# Designing a minibinder against a RelE/ParE family toxin

A tryptophan on a β-strand, flanked by helices bearing hydrophobic and charged side chains, marks this binding site. The target is a type II toxin-antitoxin system RelE/ParE family toxin from Cytophagales, possibly a single domain of it, and the binder has 79 residues.

Target: MIVARVIWTEEAFVDLECIHEFIAQHSPKNAHQIIQNILSRTHQLEEFPQSGAIEQTLVKRNQEYRYLVEGNYKIIYSYHAQIQTVYIKVIFDTRSDPEELLKVT

Starting binder: QVLRIKFKSKNGVYHEFEIDEDAKDVRLYFSPDNGDFVEVDVDDDDDDDDEEYNRKALSKFFKLYRLYKKQVALKKLLQ

Folding the sequences together gives this model.
Amino acid sequence: MIVARVIWTEEAFVDLECIHEFIAQHSPKNAHQIIQNILSRTHQLEEFPQSGAIEQTLVKRNQEYRYLVEGNYKIIYSYHAQIQTVYIKVIFDTRSDPEELLKVT
Amino acid sequence: QVLRIKFKSKNGVYHEFEIDEDAKDVRLYFSPDNGDFVEVDVDDDDDDDDEEYNRKALSKFFKLYRLYKKQVALKKLLQ
């Protein structure tokens, strides 16, 4: 059984903090729940790093990007099989500007 | 339930948060030189108005991260 490492980039970690702070202004309980759900969702990538759908808007990049969906959030990641590593790159609010995906590097 | 977040800082150092919701505890580790992880000793502040905040490890997680970032920035400034 292959167990991949799941590594958050600093940018993705900041996205997570921003999501928490934004929602916590209105509902600290909802903010905690959403963050917990996102963390649990990404934890599955340790065993199933290719379980996310391919991100079609990024297929022309040198790197294949995939995503998971949790609530209103899309979690963009890449899987590097040679080093058995998943990088969480961006967390994107599906209700906001879709051009946010163009910031993935 | 124990959740782990591993992240890589801009300088390439791996860090790991370990969040234990049952114990209401959060620990931060880093891996100098890609060796064993060493726990970061970060002084914890209690907020008078954050009783619910102190009851949940995820809230402690973000507070601990902000304190850690401040400590790193302060050390850089004082050097």

All structures and binding changes here are computed predictions, not measurements. Every replacement is in the binder. Each mutant is built from and compared with the baseline, the best design so far, which stays unless a mutant improves on it.

## Lys8Glu + Glu51Gln

What follows from reversing a charge on strand 1 and removing one from helix 1?

Result: The mutant is predicted to bind worse. Lys8 forms a backbone hydrogen bond with target Trp8, while Glu51 has no lasting contact. The mutant cannot be placed reliably, leaving its contacts unknown.

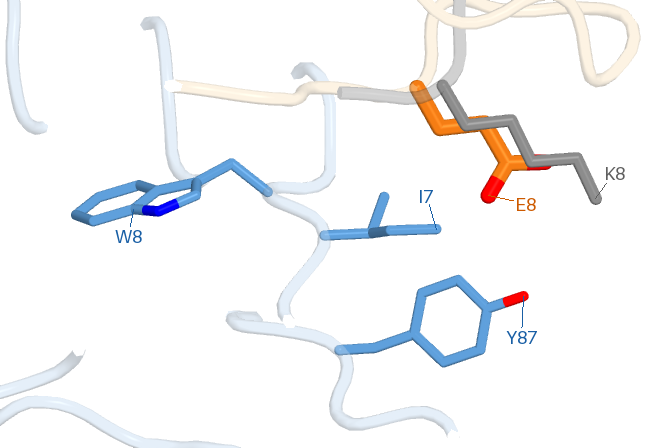
Lys8Glu near target Ile7, Trp8 and Tyr87, with the old side chain gray, the new one orange and target residues blue. Only one of the repeated predictions is pictured each time, with dashes for its possible hydrogen bonds; the text goes by what most predictions agree on, which may be fewer bonds.

## Glu51Gln + Ser59Asp

What if Glu51Gln accompanies an aspartate on helix 2?

Result: Predicted binding is essentially unchanged. Like serine, Asp59 touches and hydrogen-bonds to target His32. Gln51 stays off the target and seems tolerated, casting suspicion on Lys8Glu in the previous mutant.

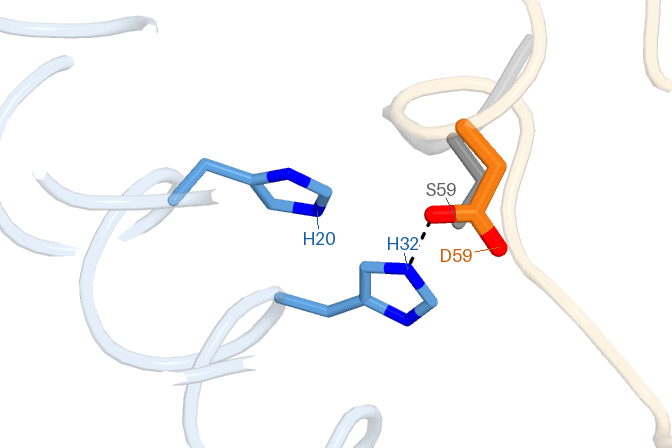
Ser59Asp beside target His20 and His32.

## Leu3Ile + Leu58Ile + Phe62Ile

How does isoleucine fare on strand 1 and helix 2 together?

Result: This combination is predicted to bind more weakly. Leu3 only grazes the target, but Leu58 rests on target His32, Ile35 and Gln36, and Phe62 on Leu16, Glu17, His20 and Ile35. No dependable binding arrangement emerges to show which replacement matters.

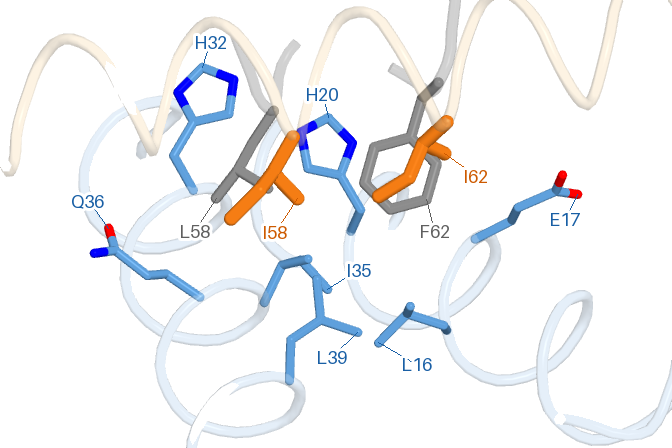
Phe62Ile and Leu58Ile with target Leu16, Glu17, His20, His32, Ile35 and Gln36.

## Lys6Glu + Arg55Glu

What happens when two positive charges turn negative?

Result: The pair is predicted to bind more tightly and becomes the baseline. On strand 1, Glu6 keeps lysine's contacts with target Ile7 and Trp8 and adds a salt bridge to Arg5, which binder Tyr14 now also touches. Position 55, on helix 1, remains uninvolved. Removing a positive charge near the arginine plausibly helps, though neither replacement is tested alone.

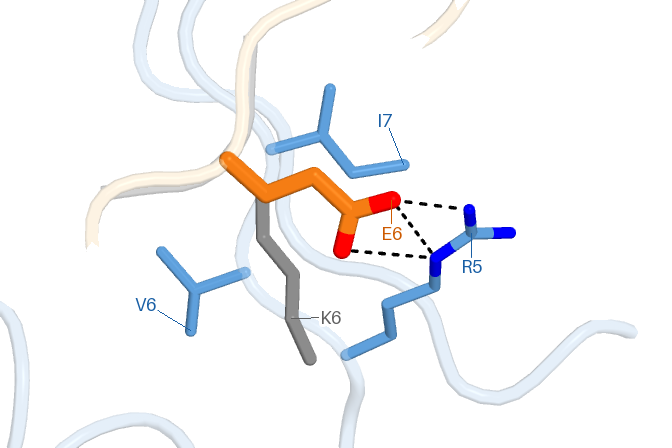
Lys6Glu alongside target Arg5, Val6 and Ile7.

## Tyr65Phe

Does a hydroxyl on helix 2 matter?

Result: Without it, the design is predicted to bind worse. Tyr65 lies against target Phe13 and Glu17, whereas phenylalanine reaches only Phe13. A polar tip probably suits this border between aromatic and acidic surface.

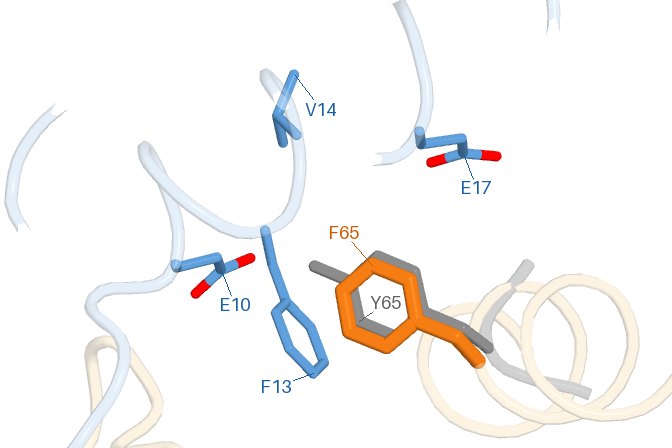
Tyr65Phe near target Glu10, Phe13, Val14 and Glu17.

## Glu6Gln + Lys56Tyr + Leu58Ile

How do an amide, a loop aromatic and a leucine isomer combine?

Result: The mutant is predicted to bind better and takes over as baseline. Lys56 merely brushes target His32, but Tyr56 spreads across Pro28, Lys29 and His32, a plausible gain in packing. Gln6 trades the target Arg5 salt bridge for a hydrogen bond, and Ile58 keeps target His32 and Ile35. The gain comes despite lost backbone bonds from binder Lys8 and Lys10.

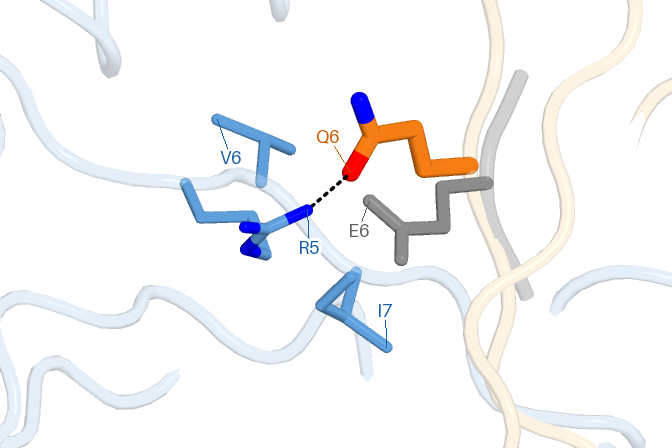
Glu6Gln beside target Arg5, Val6 and Ile7.

## Gln6Glu + Ile58Pro

What does restoring glutamate do alongside a proline in helix 2?

Result: Predicted binding is far weaker. Glu6 regains its salt bridge to target Arg5, and Pro58 still touches target His32 and Ile35, so these contacts do not explain the drop. Proline, lacking a backbone NH, may disturb the helix.

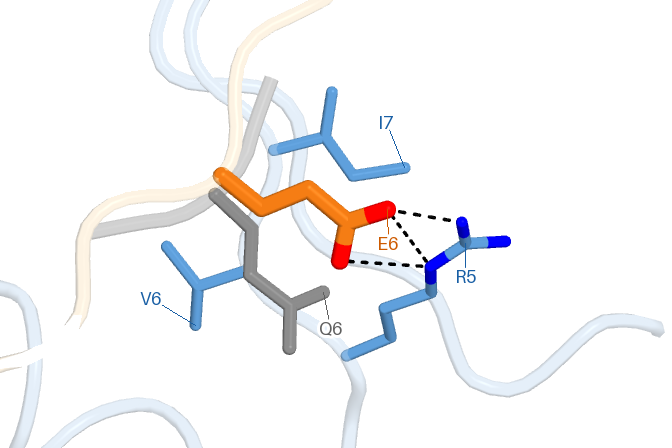
Gln6Glu with target Arg5, Val6 and Ile7.

## Tyr14Phe + Ile58Leu

What if strand 2 loses a hydroxyl and leucine returns at position 58?

Result: The design is predicted to bind more weakly. Phe14 keeps target Ile7 but loses Arg5. Leu58 adds target Gln36, while binder Tyr56 leaves target Pro28. Either replacement could contribute.

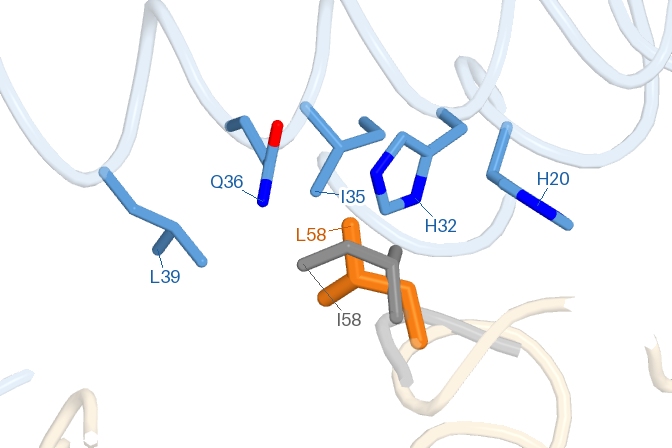
Ile58Leu among target His32, Ile35, Gln36 and Leu39.

## Gln6Glu + Phe37Ile + Phe62Tyr

How does Gln6Glu fare with changes to two phenylalanines?

Result: This mutant is predicted to bind much worse. Loop residue Phe37 has no stable target contact, while Phe62 lies partly on target Leu16 and Ile35, where a hydroxyl may fit poorly. Without a trustworthy modelled complex, the cause remains open.

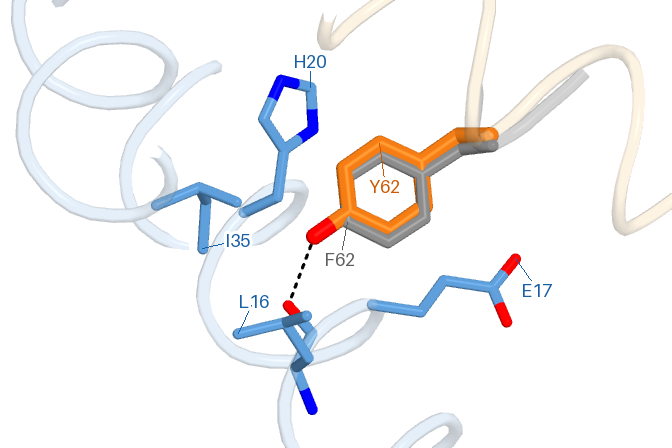
Phe62Tyr near target Leu16, Glu17, His20 and Ile35.

## Ile58Leu

What does leucine do by itself?

Result: It is predicted to bind worse, isolating a preference for isoleucine in this baseline. Both touch target His32 and Ile35, so the difference may lie in how closely their shapes fit.

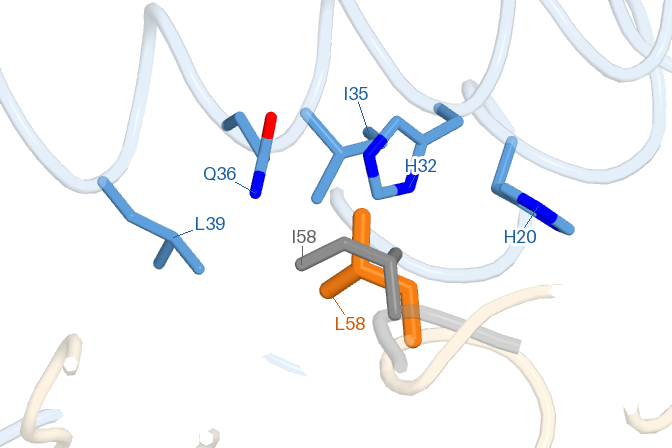
Ile58Leu facing target His32, Ile35 and Gln36.

## Tyr14Asp + Phe37Gln

Can polar side chains stand in for two aromatics?

Result: The pair is predicted to bind far more weakly. Asp14 loses tyrosine's packing on target Arg5 and Ile7, and binder Gln6 loses its bond to that arginine. The short acid apparently cannot replace a broad ring. Position 37 stays off the target but could affect the binder's fold.

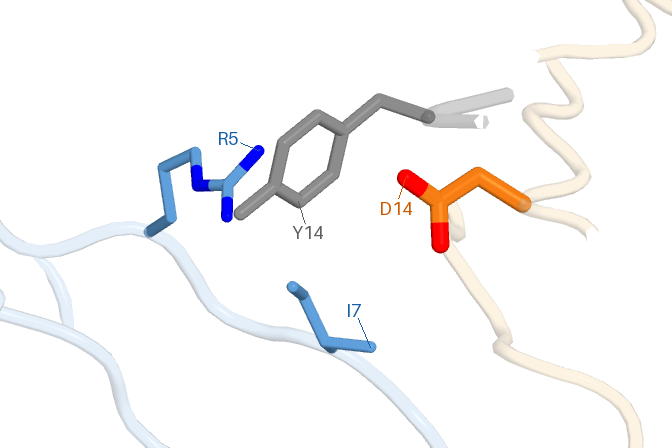
Tyr14Asp near target Arg5 and Ile7.

## Asn34Gly + Ile58Leu + Arg66Lys

What if Ile58Leu comes with a loop glycine and a different cation on helix 2?

Result: Weaker binding is predicted. Gly34 gains a backbone bond to target Arg5, and Leu58 adds target Gln36. However, Arg66 bridges target Glu17 and Glu21, while lysine reaches only Glu21. Since Ile58Leu is unfavorable alone, the other effects are uncertain.

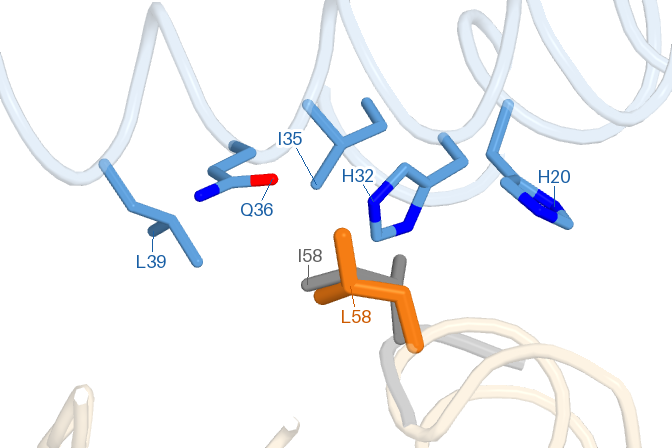
Ile58Leu against target His32, Ile35 and Gln36.

## Glu21Arg + Tyr56Trp + Ile58Thr

How do two larger loop residues combine with threonine on helix 2?

Result: The mutant is predicted to bind worse. Binder residue 21 shifts from target His32 to Gln36, and Thr58 hydrogen-bonds to both. Trp56 loses all of tyrosine's contacts, suggesting the larger ring does not fit there.

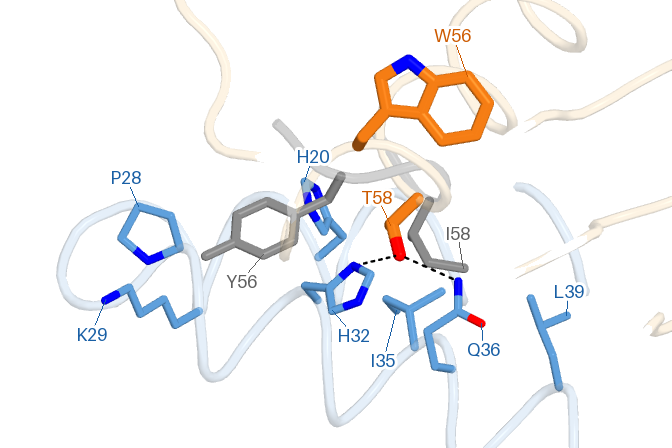
Ile58Thr and Tyr56Trp with target Pro28, Lys29, His32, Ile35 and Gln36.

## Ile5Phe + Phe7Trp + Phe62Tyr

What does extra bulk on strand 1 and helix 2 do?

Result: The design is predicted to bind much more weakly. Phe5 retains target Trp8, Phe13 and Leu39, and Trp7 adds Trp8 to its Phe13 contact. Tyr62 keeps target Glu17 and His20 but loses Leu16 and Ile35. Crowding is possible, though no single replacement can be blamed.

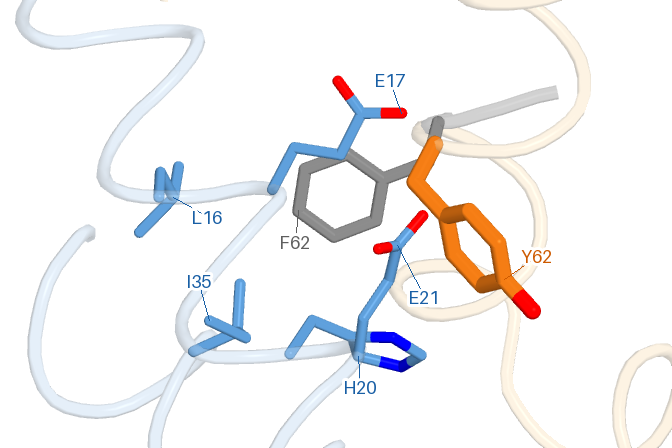
Phe62Tyr beside target Leu16, Glu17, His20 and Ile35.

## Arg4Met + Lys8Asp + Arg66Tyr

What follows from replacing three positive side chains?

Result: Predicted binding is far worse, and no credible complex is found. In the baseline, Arg4's backbone bonds to target His43, Lys8 skims target Ile7 and Trp8, and Arg66 pairs with target Glu17 and Glu21. Tyrosine cannot form those salt bridges, which may be part of the cost.

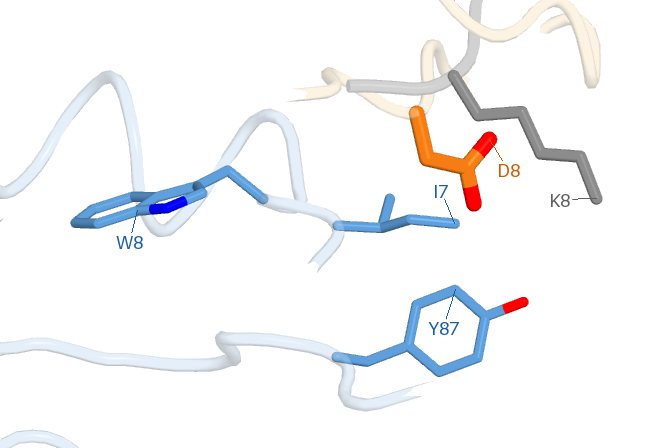
Lys8Asp near target Ile7, Trp8 and Tyr87.

## Phe61Met + Phe62Ile

What if neighboring rings on helix 2 become aliphatic?

Result: The pair is predicted to bind more tightly and is the new baseline. Met61 keeps target Phe13, while Ile62 holds Glu17 and His20 but gives up Leu16 and Ile35. Binder Phe7 and Lys8 regain packing and backbone bonding, respectively, with target Trp8. Slimmer side chains may let the strand settle.

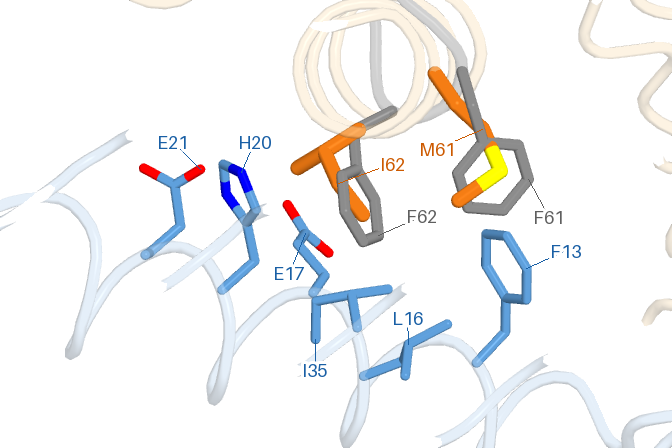
Phe61Met and Phe62Ile with target Phe13, Leu16, Glu17, His20 and Ile35.

## Phe7Tyr

What does a hydroxyl on strand 1 change?

Result: The mutant is predicted to bind better and is carried forward. Tyr7 keeps target Trp8 and Phe13 and adds Glu10, while binder Lys69 switches its salt bridge from target Glu17 to Glu10. The ring likely suits the aromatics, and the hydroxyl their acidic neighbor.

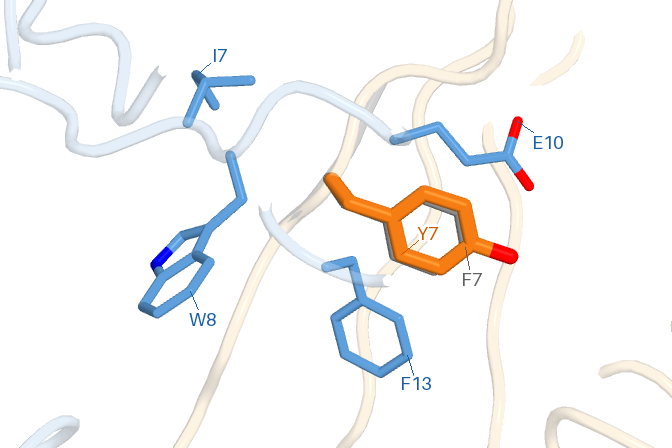
Phe7Tyr among target Ile7, Trp8, Glu10 and Phe13.

## Tyr7Phe + Lys8Glu

What if that hydroxyl goes and the next residue turns acidic?

Result: This pair is predicted to bind more weakly. Target Glu10 loses its packing with position 7, its backbone bond with position 8 and its salt bridge with binder Lys69. The reversion alone could explain this, though Glu8 may also repel the target's glutamate.

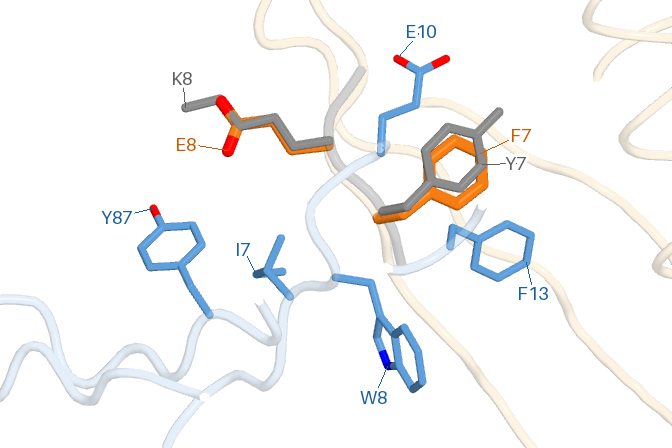
Tyr7Phe and Lys8Glu near target Trp8, Glu10 and Phe13.

## What this target wants

The best design is the Phe7Tyr mutant, predicted with a confident interface to bind far better than the start. It carries Lys6Gln + Phe7Tyr + Arg55Glu + Lys56Tyr + Leu58Ile + Phe61Met + Phe62Ile.

Final binder: QVLRIQYKSKNGVYHEFEIDEDAKDVRLYFSPDNGDFVEVDVDDDDDDDDEEYNEYAISKMIKLYRLYKKQVALKKLLQ

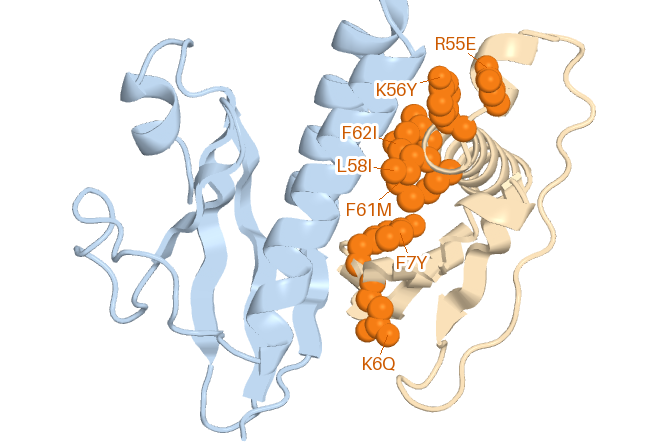
The final complex, with the target pale blue, the binder pale orange and side chains differing from the start as orange spheres.

The predictions favor a binder strand whose backbone pairs with target Trp8 and Glu10. Hydrophobic binder residues Ile5, Phe17 and Met61 gather around target Phe13, joined by tyrosines at 7 and 65 that also reach the target's glutamates. Target Arg5 suits a hydrogen-bonding partner at binder position 6 and a tyrosine at 14.

On the target's helices, the predictions favor binder Tyr56 over target Pro28, Lys29 and His32, Ile58 against His32 and Ile35, and Ile62, alongside Met61, against Glu17 and His20. Positive side chains at binder positions 66 and 69 complement target Glu21 and Glu10.

Single replacements argue against phenylalanine at binder positions 7 and 65 and leucine at 58. Less certainly, since they appear only in combinations, the predictions disfavor acids at 8 and 14, tryptophan at 56, proline at 58, tyrosine at 62 and extra bulk at 5 and 7.